Q: What is the target, and where does the binder sit?

A: It is a globin domain-containing protein from Nocardia, possibly just one domain of it. The site is largely helical, with many alanines and several acidic residues. Every structure and effect described here is a prediction, and none comes from measurement.

Q: The target sequence is: MNIELLQASWKNVEAVGPEAVEYFYNHLFEAAPAVRPMFPEDMADQRKRFLTGLARIVTNVETLAADPSFVQRLGRDHAANGVVAEQYPVAGASLLATLEHFHGDAWTEELAGTWAAAYGAVADIMLGAAEPATV

The starting minibinder, 82 residues long, is: SFFFSPESLYAMAKAYFEYMKVQGGYLAKRYGGLEEYMKLKDKFEDALENGEMTEEVFEKFFKEYESFRKKLAKALLEDLKN

Computed backbone of the complex, before any changes:
């Protein structure tokens, strides 16, 4: 995975972070209306939390393998709220659509694949943290 | 169930398919299994366009793709060791 490409791509979106997160949730709720009840009616705090959490993950992606604790906690919290494995790719689709929208002509197959691979790695850590230990 | 209505299931399955195409295409191009990827993609696309998308059908495709993806995740890990 090309961490430098991922982080450089994130900088293109970071300046419009609040708008990007709003676009993400609008896209998610249109694409997957069934997930809407899992979120509060007033999304302002949820949007801020998502932006902060995403920025933290991307900024610290180089150390994720050595210290996955933040992502593991996110995974346990999502599982406690009823999020299942099938919903992670659905949210991933909305993330990719959002990144595409705000990158415009700068969006490439390589960027899309890099973000999808990074998202899959994070989701694997989140889902792994939610599973009971094997006996 | 994580789905509430046929319309909600279809919308979620469609979003999943778009994600699967990006991720699976990327991994298959780099780590092999392009023929297996194309069979999964074509089968899922056919179910979306011409078939009935039920929770059972969606779960089957999800499990099949995850099995394929996990093989490529192993290849990715082997590549990173070198």
């Amino acid at each position: 995975m090309n961490i430098e490409l991922l982080q450089a791509s994130w900088k293109n979106v970071e300046a419009v972070g609040p708008e990007a997160v709003e676009y993400f949730y609008n896209h998610l709720f249109e694409a997957a209306p069934a997930v809407r009840p899992m979120f509060p009616e007033d999304m302002a705090d949820q949007r801020k939390r998502f932006l902060t959490g995403l920025a933290r993950i991307v900024t610290n992606v180089e150390t994720l393998a050595a210290d996955p604790s933040f992502v593991q906690r996110l995974g346990r919290d999502h599982a406690a709220n009823g999020v299942v494995a099938e919903q992670y790719p659905v949210a991933g689709a909305s993330l990719l659509a959002t990144l595409e929208h705000f990158h415009g002509d700068a969006w490439t197959e390589e960027l899309a694949g890099t973000w999808a691979a990074a998202y899959g790695a994070v989701a694997d850590i989140m889902l792994g943290a939610a599973e009971p230990a094997t006996v | 169930s994580f789905f509430f209505s046929p319309e909600s299931l279809y919308a979620m399955a469609k979003a999943y398919f778009e994600y699967m195409k990006v991720q699976g295409g990327y991994l298959a191009k780099r780590y092999g299994g392009l023929e297996e990827y194309m069979k999964l993609k074509d089968k899922f696309e056919d179910a979306l366009e011409n078939g009935e998308m039920t929770e059972e059908v969606f779960e089957k495709f999800f499990k099949e793709y995850e099995s394929f993806r996990k093989k490529l995740a192993k290849a990715l890990l082997e590549d990173l060791k070198n």

What does F2S do in the binder's opening loop?

A: Predicted binding is essentially unchanged. F2 rests against target E86, whereas serine finds no lasting partner. Binder F3 now meets target A34, which may compensate. The starting design stays.

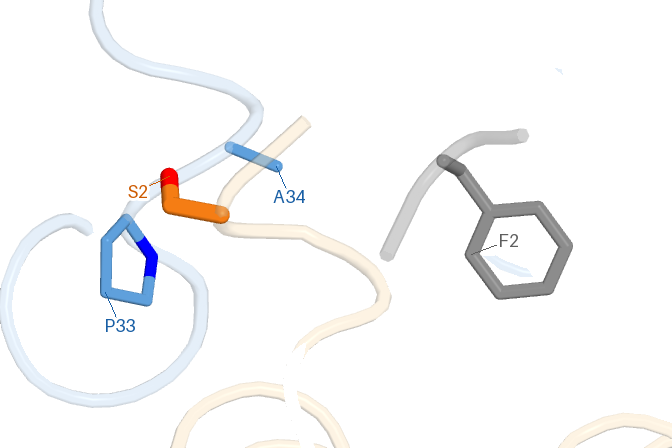
F2S near target P33 and A34, with the old binder overlaid on the new pose, the old side chain gray, the new orange and target residues blue. In every panel, a dashed line is a polar contact in that particular model; the discussion ignores those that don't recur across predictions.

Q: And F2E?

A: Predicted affinity again holds about level, so the edit is dropped. Glutamate leaves target E86 and only grazes A34. Binder F3, L80 and K81 gain contacts, while binder R30 loses its salt bridge to target E110.

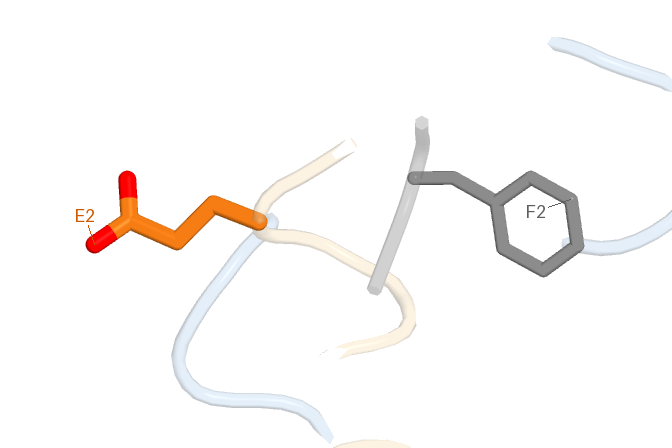
F2E, with the old binder overlaid on the new pose.

Q: What about Y26N together with R69K?

A: The pair is predicted to weaken binding greatly and is discarded. Binder Y26, in helix 1, lies against target G113, and binder R69, in helix 3, pairs with target D124. The edited binder cannot be placed reliably, so contacts cannot tell us which edit is responsible.

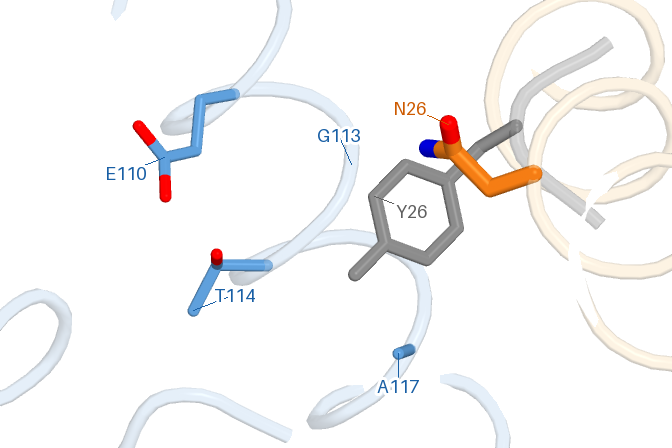
Y26N with target E110, G113, T114 and A117.

Q: How does F62N fare in helix 3?

A: The predicted effect is roughly neutral, and F62 stays. Its ring covers target A85 and E86, while asparagine just brushes E86. Binder K29 loses its salt bridge to target E109, but binder E59 escapes the like charge of E86, perhaps balancing that.

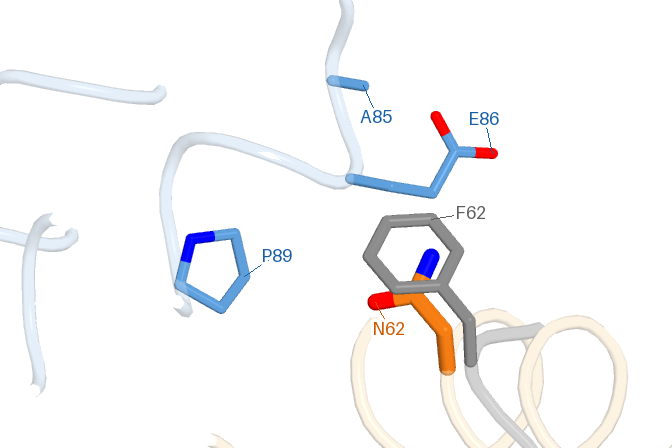
F62N with target A85, E86 and P89.

Q: And nearby F58K?

A: Predicted affinity hardly moves, so F58 stays. Lysine could in principle pair with target E86, where the ring rests, but it makes no persistent contact.

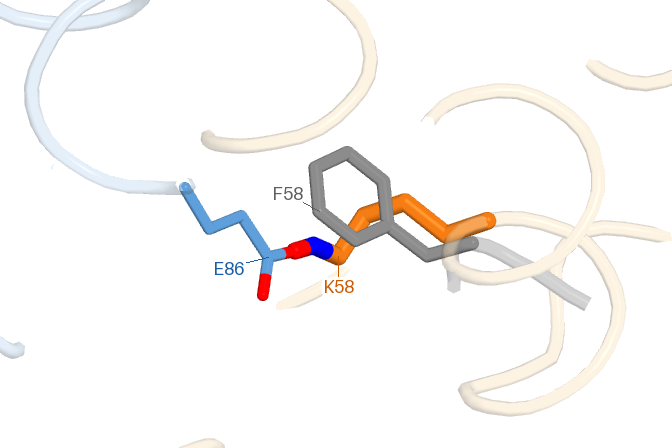
F58K with target E86.

Q: What happens with Y26L?

A: Predicted affinity decreases sharply, and the edit is rejected. Leucine still touches target G113, and binder Y19 gains contacts, though the bridge from binder R30 to target E110 disappears. Glycine leaves the helix backbone exposed, and a flat ring may cover it better than a branched chain.

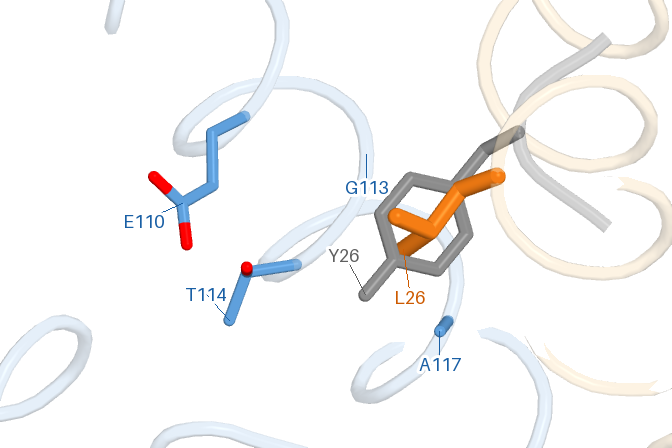
Y26L with target E110, G113, T114 and A117.

Q: What does F62W do?

A: It leaves predicted binding about the same and is not kept. The larger ring reaches target P89 as well as A85 and E86, while binder F58 comes away from E86. This position appears to tolerate very different sizes.

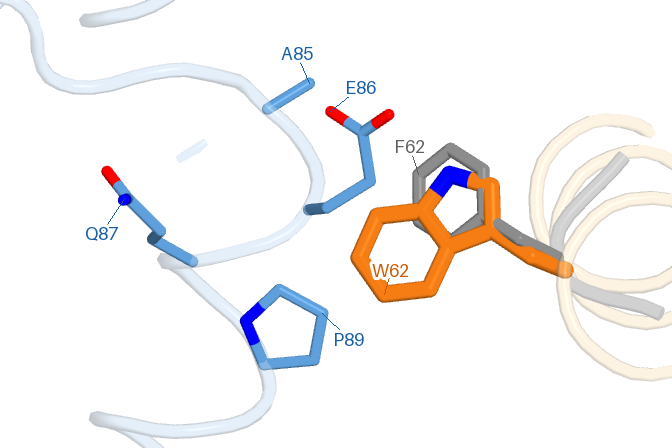
F62W with target A85, E86, Q87 and P89.

Q: What about F2L with L76V?

A: This candidate is predicted to bind much more tightly and becomes the best design so far. L2 preserves the contact with target E86. In helix 3, V76 settles against target A117, where L76 had no stable contact. Binder R30 and D79 reach target M1, and binder L77 meets target A65, although binder M12 leaves target V90 and R30 loses its salt bridge. The shorter valine may let the helix sit closer, but neither edit appears alone, so the credit belongs to the pair.

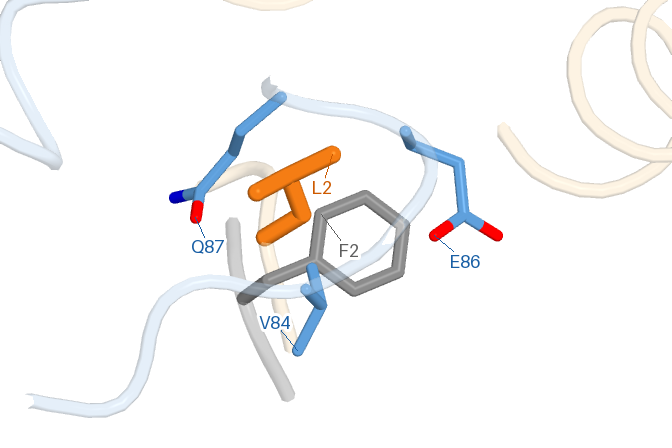
F2L with target V84, E86 and Q87.

Q: Building on that, what do Y16M and Y31V do?

A: Predicted binding is much the same, and neither is kept. Methionine replaces tyrosine against target P89, and V31 gives up a faint touch on target M1. Helix 1 gains packing on target V90 and L96, possibly offsetting the lost hydrogen bond from binder Q23 to the target's A116 backbone.

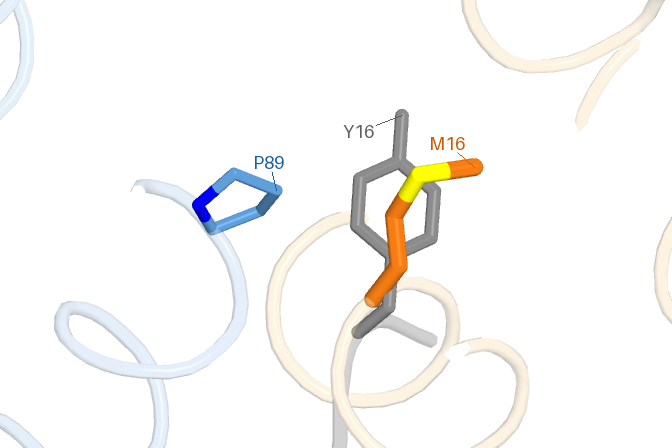
Y16M with target P89.

Q: And L27Y?

A: The predicted effect is strongly negative, so L27 stays. Leucine only skims target A117, whereas tyrosine presses against it, and binder R30 and D79 lose target M1. The extra bulk may shift the binder, despite new contacts from its L80 and K81.

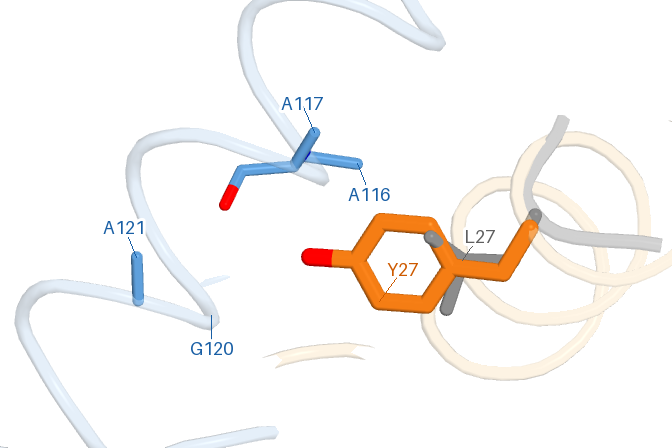
L27Y with target A116, A117, G120 and A121.

Q: How about F62Y with R69K?

A: Predicted binding is reduced, and both are dropped. Y62 still covers target A85 and E86, and K69 still pairs with target D124. The cost may lie farther away, where binder R30, V76 and L77 lose target M1, A117 and A65, respectively. Either edit could be responsible.

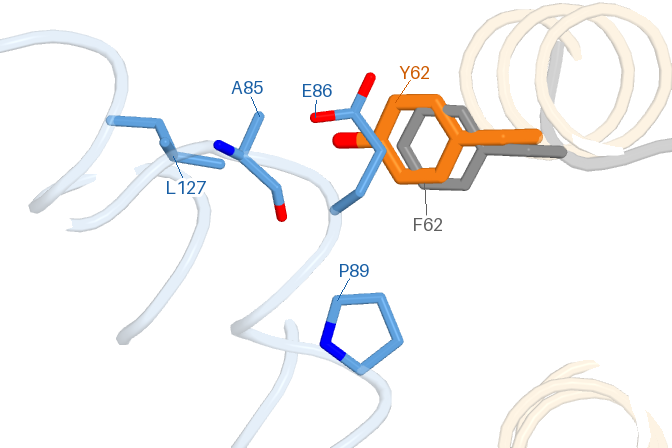
F62Y with target A85, E86, P89 and L127.

Q: What does Y26E do?

A: It is predicted to weaken binding substantially and is rejected. In the best design so far, Y26 spans target G113 and A117. Glutamate keeps only G113 and brings a negative charge near target E109, while binder Q23 loses its hydrogen bond. Repulsion may contribute, but given the leucine result, the missing ring is the likelier common cause.

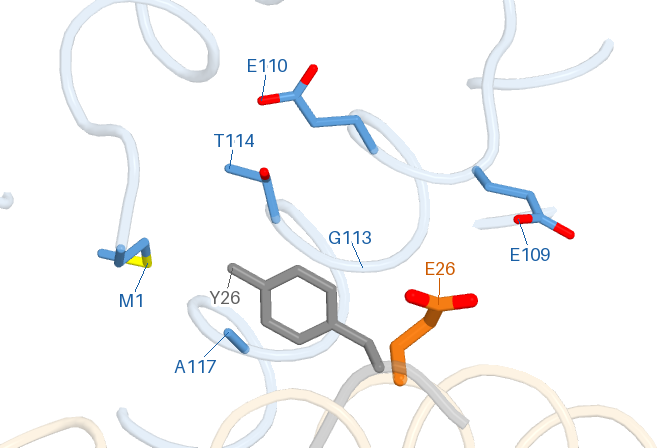
Y26E with target E109, E110, G113 and A117.

Q: And F4S combined with D79Y?

A: That candidate is predicted to bind far more weakly and is set aside. Serine gives up the packing of F4 on target A34. Y79 adds a hydrogen bond to the target's M1 backbone and touches target I3, while binder R30 loses M1. Lost loop packing or added bulk near M1 could each explain it.

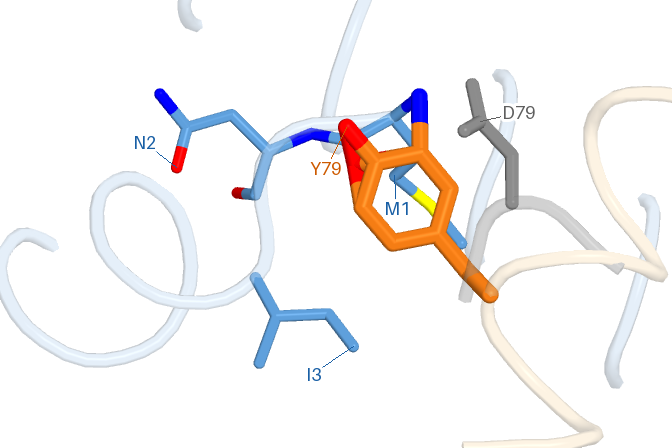
D79Y with target M1, N2 and I3.

Q: What about Y19F in helix 1?

A: Predicted affinity increases, making this the best design so far. The ring keeps target P89, G92, A93 and Y119 and adds L96 and A116. This patch is mostly nonpolar, so removing the hydroxyl probably allows a snugger fit without burying a polar group.

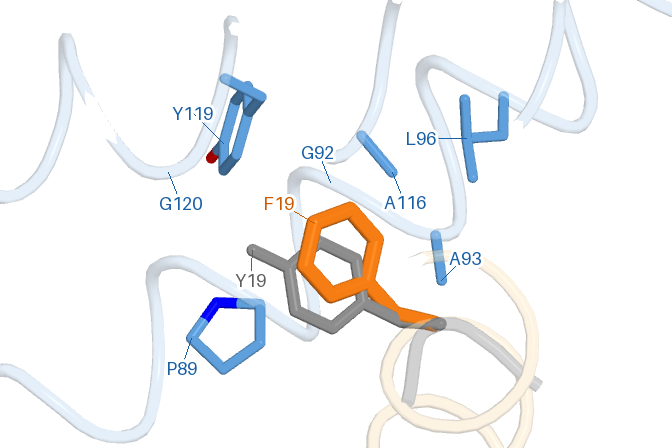
Y19F with target P89, G92, A93, L96, A116 and Y119.

Q: From there, what does L80I do?

A: Predicted binding is practically unchanged, and L80 stays. Both isomers touch target M1 and V61, with isoleucine trading A118 for I3, apparently an even exchange. Binder K29 also regains its bridge to target E109.

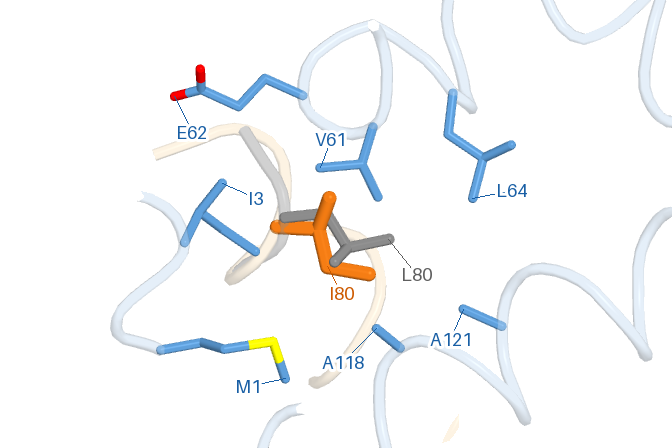
L80I with target M1, I3, V61 and A118.

Q: And G25L alongside L80I?

A: The predicted effect is again about neutral, so neither is carried forward. I80 makes the same trade, and L25 merely brushes target E109, where glycine had no regular contact. The K29 bridge and a hydrogen bond from binder D79 to the target's M1 backbone bring no evident gain.

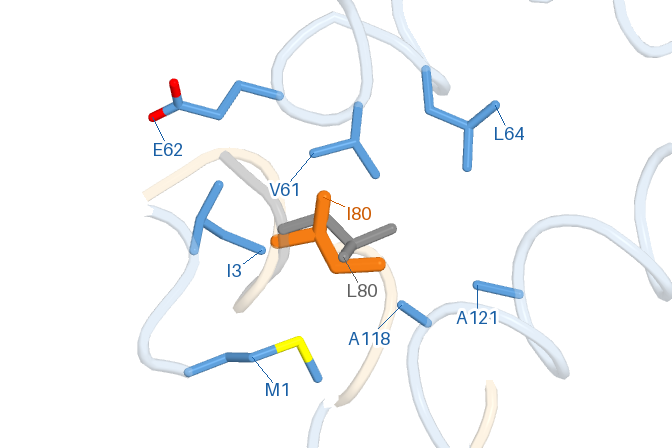
L80I in the candidate with G25L, beside target M1, I3, V61 and A118.

Q: Which design is best overall?

A: The one carrying F2L, Y19F and L76V. It is predicted to bind much more tightly than the start, with a confidently modelled interface.

Its sequence is: SLFFSPESLYAMAKAYFEFMKVQGGYLAKRYGGLEEYMKLKDKFEDALENGEMTEEVFEKFFKEYESFRKKLAKAVLEDLKN

Q: Hold on, how does it compare with a candidate adding L2F and R69M?

A: Predicted affinity decreases steeply with that pair, so the choice stands. F2 touches target V84 and E86 just as L2 does, but uncharged methionine loses the salt bridge to target D124. Binder V76 and R30 also leave target A117 and M1. The lost bridge is a plausible cause, though the edits are not separated.

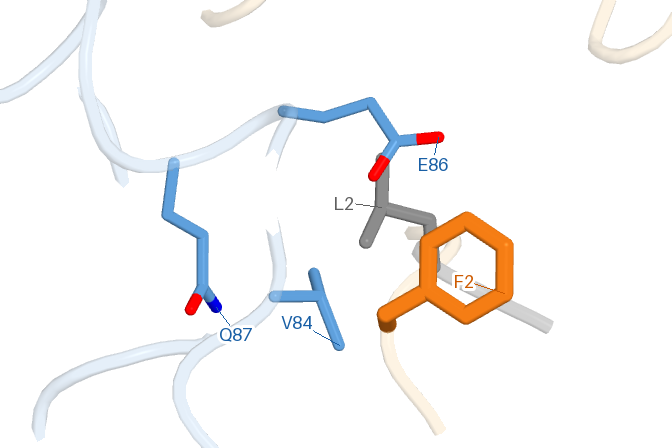
L2F with target V84, E86 and Q87.

Q: How does the best design sit on the target?

A: Helices 1 and 3 form most of the interface, joined by the opening loop.

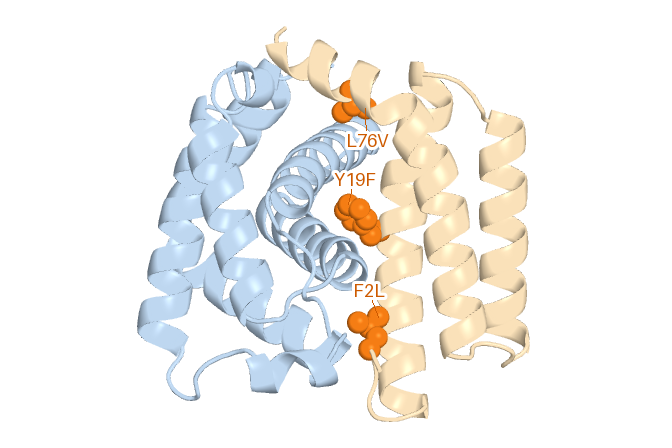
The final complex, with the target pale blue, the binder pale orange and side chains that differ from the start as orange spheres.

Q: So what does this target want from a binder?

A: The predictions favor rings on helix 1: F19 in the nonpolar patch around target A93 and L96, and Y26 over target G113 and A117. On helix 3 they favor compact V76 against target A117, seen together with L2 in the loop, and probably R69 opposite target D124. Binder position 80 accepts leucine or isoleucine, and positions 58 and 62 tolerate the single edits seen here. They disfavor leucine or glutamate at binder position 26, tyrosine at 27, and F4S combined with D79Y. Extra contacts alone do not ensure tighter predicted binding.